Side-chain replacements in a nanobody against a Loigolactobacillus BFN domain-containing protein

The starting design is a 124-residue nanobody that sits on its target, a BFN domain-containing protein from Loigolactobacillus, mainly through CDR2 and CDR3. Every structure and binding effect described here is computed, not measured.

Target: MKQIAGTIMLFDDNGEPNFLVTEKADRYHLLLTTQEAHKTPLASILGMLKWQLGVDVTMLRLSELSNVIIRGNDVSLFVFKWGTLTPQQLADNIEKLRQAGYTFERPKKLRGLLAEIDMSGVPHFD

Starting design: QVQLVESVGGLVQPGDSLRLSCAASGPTFSKKVMAWFRQVPGKEREFVSHILGGDITYYADSVEGRFTISRDSAKRTVYLQMNTLAPEDTAAYYCAAAEPGVPNILKPESWDSWGQGTLVTVSS

The predicted pose of the binder on its target:
């Protein structure tokens, strides 16, 4: 069974990407789900963003899709970003997500999470 | 940490309705994400539904359109209204709670607190 992860990438004032994560038991996590029957992986993760976090998914654009290994499981990792938002729209979205338990964090704070993601799962061709 | 107590289950006929409730005690009920899971003997607990706040809800495909999750913060209670029950809905039903930001709502291990479970039997 293939697992699916999702996040939203947001650039801060210094141009550094911050990623949507949640913290549980002192560890950061991506939003995780599995592919629903008769749905694409994309439809599955967009549905979870919508129904678990209340995100208006019509505002999201897919930025990157990677196949990775997390704790020995194959995972399709979807990275989204918003289209153009006003500063107020952005602030409102961030606060709504914070109330749902999700925050944007810099890669330095995500070292533990990033160590769990094995990008070397991509086929190696010699 | 909250303590969770499910109300009565029951034995019902196919097509019947039944409402489960889950009373919560302890601090911070209003901020918790609440869910229902169910378990057929010999199988893993499977996700049924969750609710964040009063209106952000999600349902397993097998129950969508038939089951409704809701909550009453004043009574510190979450409900599962089960309509059009079928024999495949026979299971022990469990209430669960977690802090907001559950990484994978479908997985039992993502949930912090559990009720004792209540049996719902739909005759075949």
């Amino acid at each position: 069974m293939k697992q699916i992860a999702g996040t939203i990438m947001l650039f801060d004032d210094n141009g550094e990407p911050n990623f949507l994560v949640t913290e549980k038991a002192d560890r950061y996590h991506l939003l995780l789900t599995t592919q629903e029957a008769h749905k694409t992986p994309l439809a599955s993760i967009l549905g979870m963003l919508k129904w678990q976090l209340g995100v208006d998914v019509t505002m999201l654009r897919l930025s990157e899709l990677s196949n990775v290994i997390i704790r020995g499981n194959d995972v399709s990792l979807f990275v989204f970003k918003w289209g153009t938002l006003t500063p107020q729209q952005l602030a409102d979205n961030i606060e709504k997500l914070r109330q749902a338990g999700y925050t944007f964090e810099r890669p330095k704070k995500l070292r533990g999470l990033l160590a769990e993601i094995d990008m070397s799962g991509v086929p190696h061709f010699d | 940490q909250v303590q969770l107590v499910e109300s009565v289950g029951g034995l019902v006929q196919p097509g019947d309705s039944l409402r489960l409730s889950c009373a919560a005690s302890g601090p911070t009920f209003s901020k918790k994400v609440m869910a229902w899971f169910r378990q057929v003997p010999g199988k893993e607990r499977e996700f049924v539904s969750h609710i964040l706040g009063g209106d952000i809800t999600y349902y397993a495909d097998s129950v969508e359109g038939r089951f409704t999750i809701s909550r009453d913060s004043a009574k510190r209670t979450v409900y599962l209204q089960m309509n059009t029950l079928a024999p495949e809905d026979t299971a022990a039903y469990y209430c669960a709670a977690a802090e907001p930001g559950v990484p994978n709502i479908l997985k039992p291990e993502s949930w912090d607190s559990w009720g004792q479970g209540t049996l719902v039997t739909v005759s075949s």

Numbering is sequential along each chain, not by an antibody scheme, and residues belong to the binder unless marked as the target's. In CDR3, the backbone of G101, V102 and P103 hydrogen-bonds to the target, and D112 forms a salt bridge with target K24. CDR2 lies against the helix carrying target M48, W51 and Q52. Each mutant is made from and compared with the reference, the best design so far, which is initially the starting design.

(1) The binder bearing H50→S, A98→D and P103→W is predicted to fall far short of the reference. Originally, H50 and A98 only graze the target, whereas P103 rests against target T22, K24 and H29 and pairs its backbone with target L32. The mutant has no reliable pose. Tryptophan may be too bulky here, although its effect is not isolated.

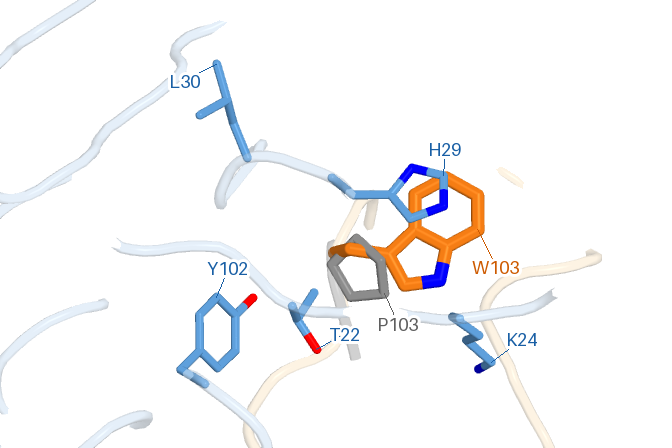
P103→W, with the old side chain in gray, the new one in orange, and target T22, K24, H29, L30 and Y102 in blue. Throughout, dashed lines are the polar contacts of just the one model drawn; the text goes by what most predictions agree on, which may be fewer bonds.

(2) Assessed with S110→P, the binder greatly underperforms the reference in the prediction. The backbone of S110, in CDR3, hydrogen-bonds to target K24, and the mutant cannot be placed with confidence. Proline restricts backbone geometry and may distort this part of the loop.

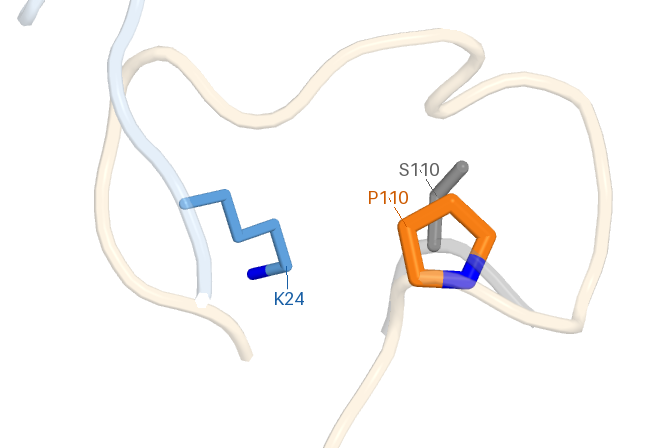
S110→P laid onto the reference pose, beside target K24.

(3) The Y58→S mutant is expected to bind less tightly than the reference. In CDR2, Y58 hydrogen-bonds to target E36 and lies against target M48 and W51; serine keeps only the contact with W51. I56, P103 and I105 also each lose a packing contact, suggesting that tyrosine helps seat both loops.

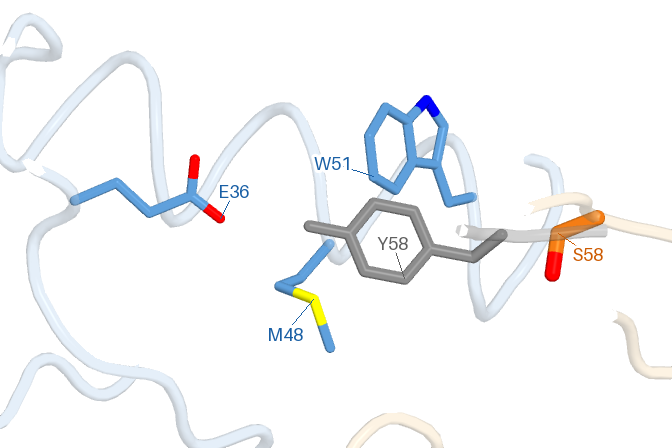
Y58→S with target E36, M48 and W51.

(4) Once T57→S, Y58→F and N104→T are in the sequence, predicted affinity is much lower. In the reference, T57 brushes target W51 and N104 leans on target L32. Phenylalanine lacks the hydroxyl that bonds to target E36, a plausible cost, but there is no dependable complex to confirm it.

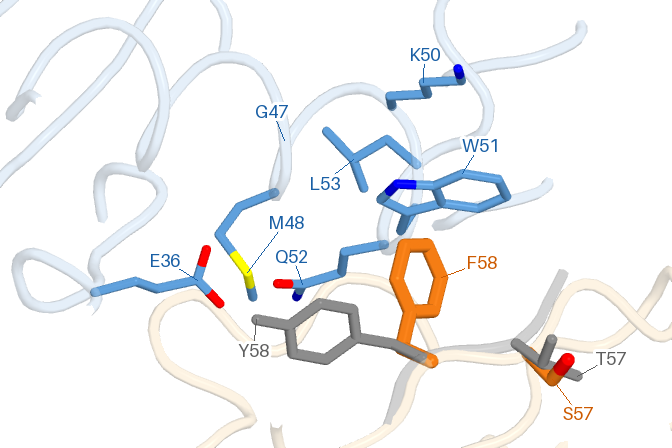
Y58→F and T57→S overlaid on the reference pose, near target E36, M48 and W51.

(5) Together, P103→D, L106→F and D112→Q push predicted binding sharply downward. They put a charge in place of the packed proline, enlarge a residue that skims target T33 and T34, and remove the charge paired with target K24. Any of these could contribute, and the new contacts are uncertain.

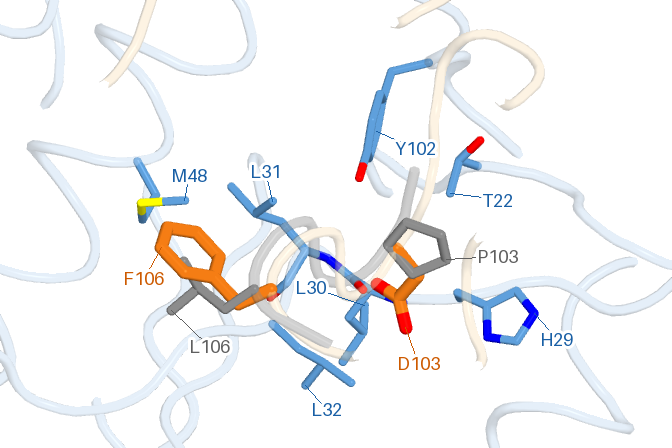
P103→D and L106→F laid onto the reference pose, with target T22, H29, L32 and M48.

(6) With H50→Y, L52→I, Y58→L and A98→G, computed affinity falls steeply. L52 originally contacts target A100, and leucine at 58 cannot reproduce the hydrogen bond to target E36. No clear binding mode emerges, so the loss is not traceable to one replacement.

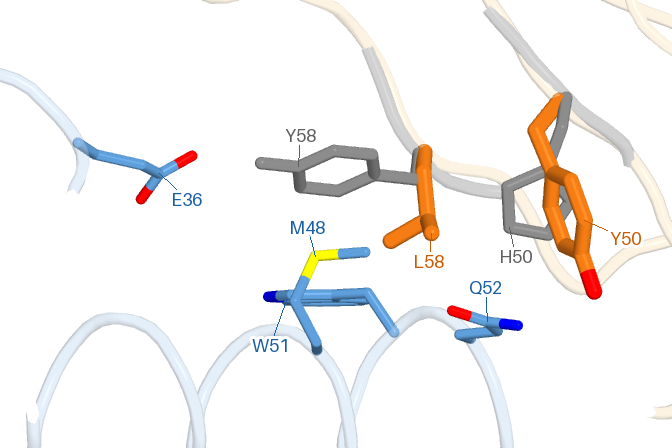
Y58→L and H50→Y overlaid on the reference pose, with target E36, M48, W51 and Q52.

(7) The binder bearing I56→L, P100→Y and N104→L is predicted to perform far below the reference. The original residues touch target Q52, A100 and L32, respectively, and the mutant's placement is unresolved. Exchanging a rigid proline for a large aromatic residue may disturb CDR3.

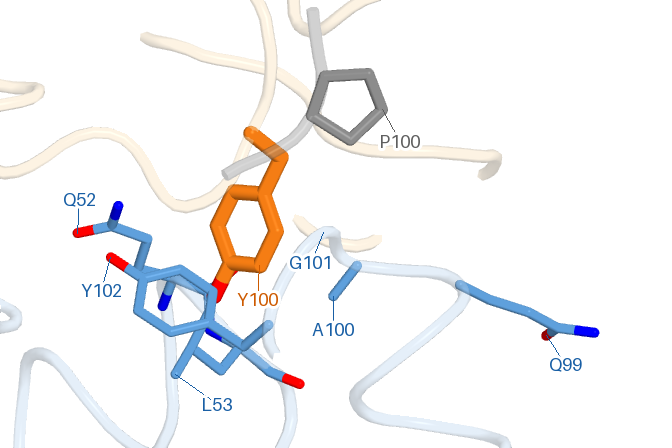
P100→Y laid onto the reference pose, near target Q99, A100 and Y102.

(8) Assessed with Y58→M alone, the binder trails the reference by a wide margin in predicted binding. No trustworthy pose results. Methionine is hydrophobic but lacks the ring and hydroxyl that meet target M48, W51 and E36, so hydrophobicity alone seems insufficient. The contacts do not explain why it fares worse than serine.

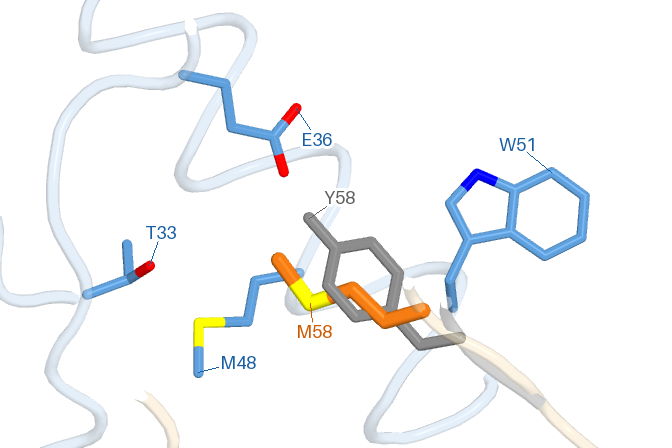
Y58→M with target T33, E36, M48 and W51.

(9) The T57→Q mutant is expected to bind more tightly than the reference. Glutamine, like threonine, only brushes target W51, but neighboring I56 gains a contact with target G54. The benefit may therefore be indirect, through an adjustment of CDR2. This mutant becomes the reference.

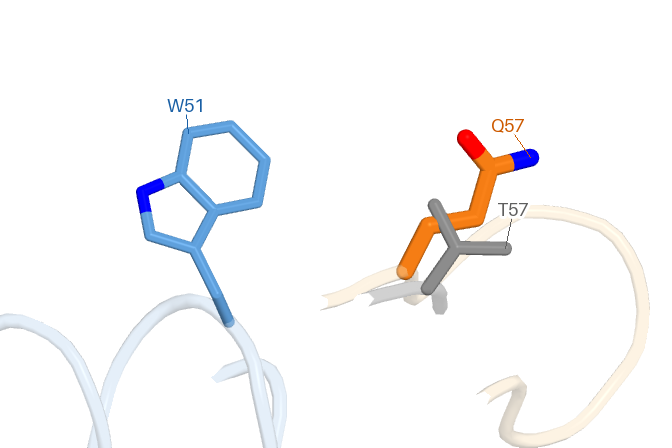
T57→Q beside target W51.

(10) Once L52→N, Y58→L, P103→L and L106→F are present, modelled affinity is far lower. The mutant finds no convincing position on the target. It gives up both the tyrosine bonded to target E36 and the proline set against target T22, K24 and H29, which are likely but unseparated causes.

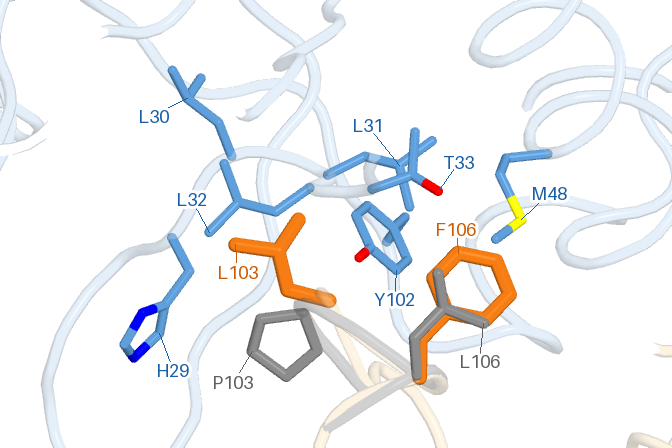
P103→L and L106→F overlaid on the reference pose, with target H29, L32, T33 and M48.

(11) In combination, I56→Y, L106→K and S110→Y push predicted binding upward. Where L106 hardly reaches the target, K106 hydrogen-bonds to target T33 and T34, including the latter's backbone, and forms a salt bridge with target E36. Y56 keeps contact with target W51 and G54 but not Q52, while Y110 preserves the backbone bond to target K24. Lysine's amine suits this polar, acidic patch and is the likeliest contributor, though it is not tested alone. All three replacements are carried forward.

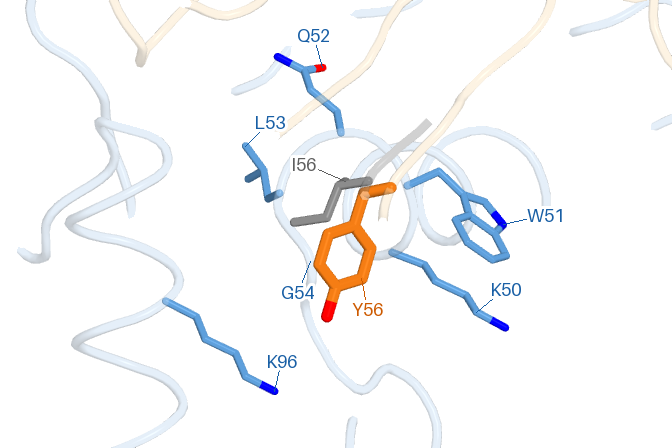
I56→Y with target W51, Q52, G54 and K96.

(12) With L52→F, P103→A, N104→R and Y110→V, predicted affinity drops greatly. In the current reference, L52 rests on target L53, P103 and N104 engage target L32, and Y110 bonds to target K24. The mutant's contacts cannot be assigned. Even a small residue at 103 accompanies a loss, hinting that proline's shape matters.

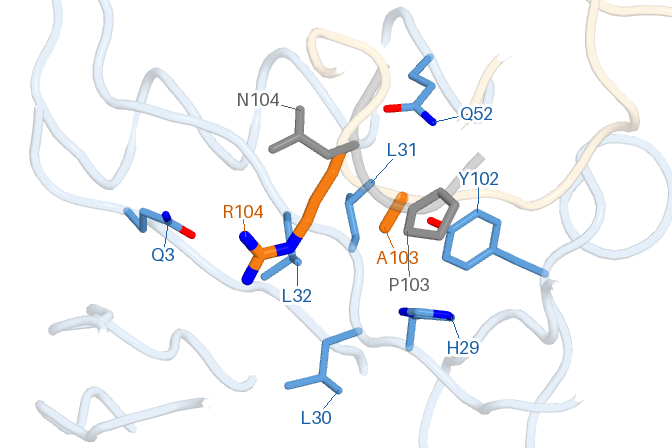
P103→A and N104→R laid onto the reference pose, near target H29, L32 and Q52.

(13) The binder bearing K31→L, L52→N, Y56→L and K107→L is predicted to outperform the reference. N52 trades packing against target L53 for hydrogen bonds to the backbone of target W51 and Q52, suggesting that an amide suits this helix end. L56 keeps contact with target W51 but not G54, and K106 loses its bond to the side chain of target T34. Positions 31, in CDR1, and 107, in CDR3, make no persistent contact before or after, so their role is unexplained. All four replacements enter the reference.

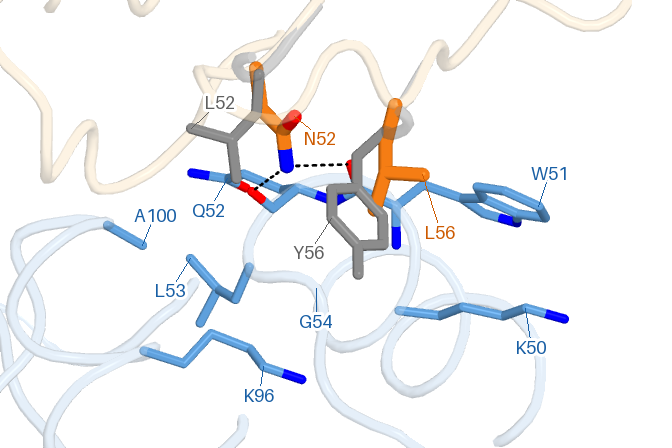
Y56→L and L52→N with target W51, Q52, L53 and G54.

(14) Assessed with N52→L, L56→I and K106→A, the binder is predicted to be far weaker than the reference. L52 contacts target A100 instead of bonding to the helix backbone, and I56 meets target Q52 and G54 instead of W51. A106 retains none of lysine's interactions, and framework D61 loses a bond to the backbone of target A37. The packing apparently cannot compensate for the missing polar contacts.

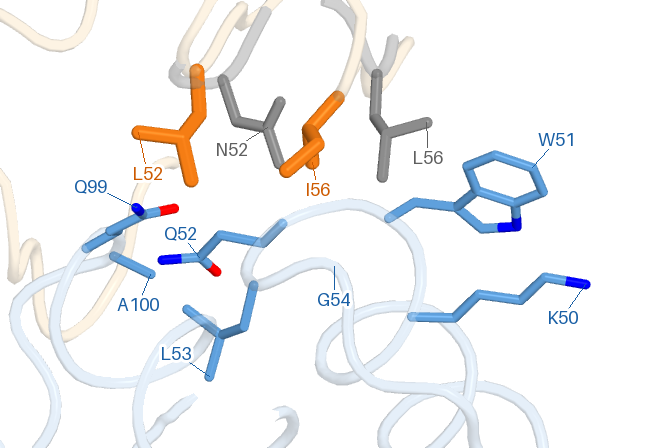
L56→I and N52→L with target W51, Q52, G54 and A100.

(15) The mutant with G101→D, V102→W, N104→Y and I105→F is expected to bind much less tightly than the reference. Beforehand, the backbone of G101 bonds to target T22 and A100, that of V102 bonds to target Q52 and Y102, and I105 sits against target M48 and Q52. Every replacement adds bulk and no credible complex results, possibly because the loop can no longer approach closely.

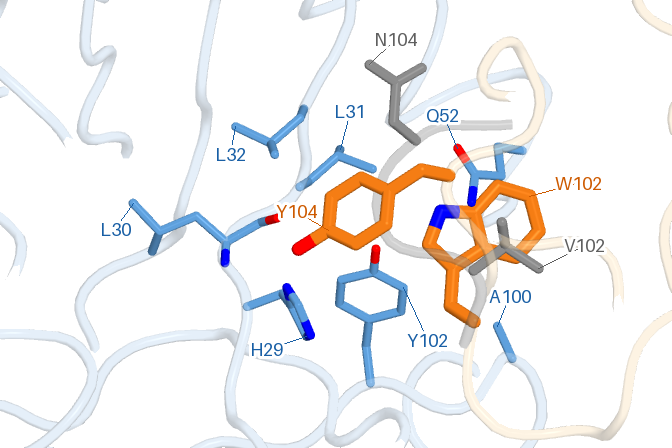
V102→W and N104→Y overlaid on the reference pose, with target L32, Q52, A100 and Y102.

(16) Once L56→Y, Q57→T and Y110→S are in the sequence, computed affinity is much lower. Y56 exchanges contact with target W51 for packing against target G54 and a hydrogen bond to target K96. T57 remains marginal to the interface, and S110 keeps the backbone bond to target K24 but loses tyrosine's contact with target H29. The lost packing and the reversal of the favorable T57→Q may both contribute.

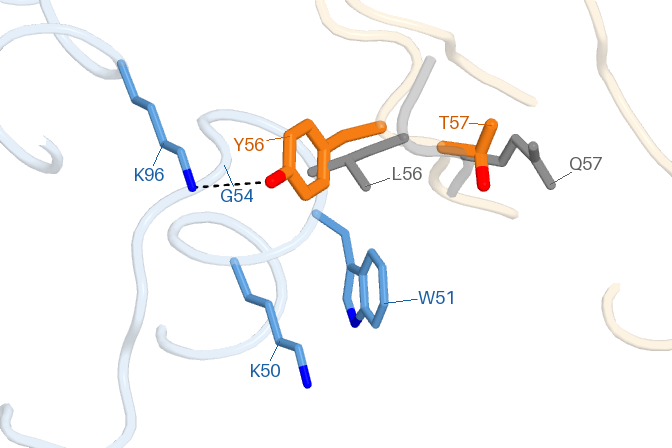
L56→Y and Q57→T with target K50, W51, G54 and K96.

The best design overall is mutant 13, which differs from the start by K31→L, L52→N, I56→L, T57→Q, L106→K, K107→L and S110→Y. Its interface is modelled with confidence, and its predicted binding is far better than that of the starting design.

Final design: QVQLVESVGGLVQPGDSLRLSCAASGPTFSLKVMAWFRQVPGKEREFVSHINGGDLQYYADSVEGRFTISRDSAKRTVYLQMNTLAPEDTAAYYCAAAEPGVPNIKLPEYWDSWGQGTLVTVSS

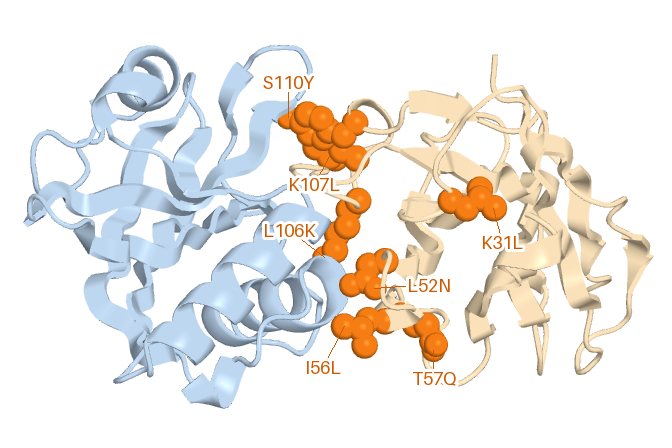
The final complex, with the target in pale blue, the binder in pale orange and side chains that differ from the start as orange spheres.

The predictions favor a binder that keeps CDR3 residues P100 to I105 intact, with compact G101, V102 and P103 bringing the backbone within bonding distance of the target. They also favor tyrosine at 58, bridging target E36 and the hydrophobic surface of target M48 and W51, and glutamine at 57, the only gain shown in isolation. Combined replacements support asparagine at 52 for the target's helix backbone, lysine at 106 for target T33, T34 and E36, leucine at 56 against target W51, and tyrosine at 110 against target H29, with acidic D112 retained opposite target K24. The predictions disfavor proline at 110 and replacing Y58 and, on evidence from combinations only, enlarging the CDR3 contact segment, replacing P103, or making positions 52 and 106 nonpolar.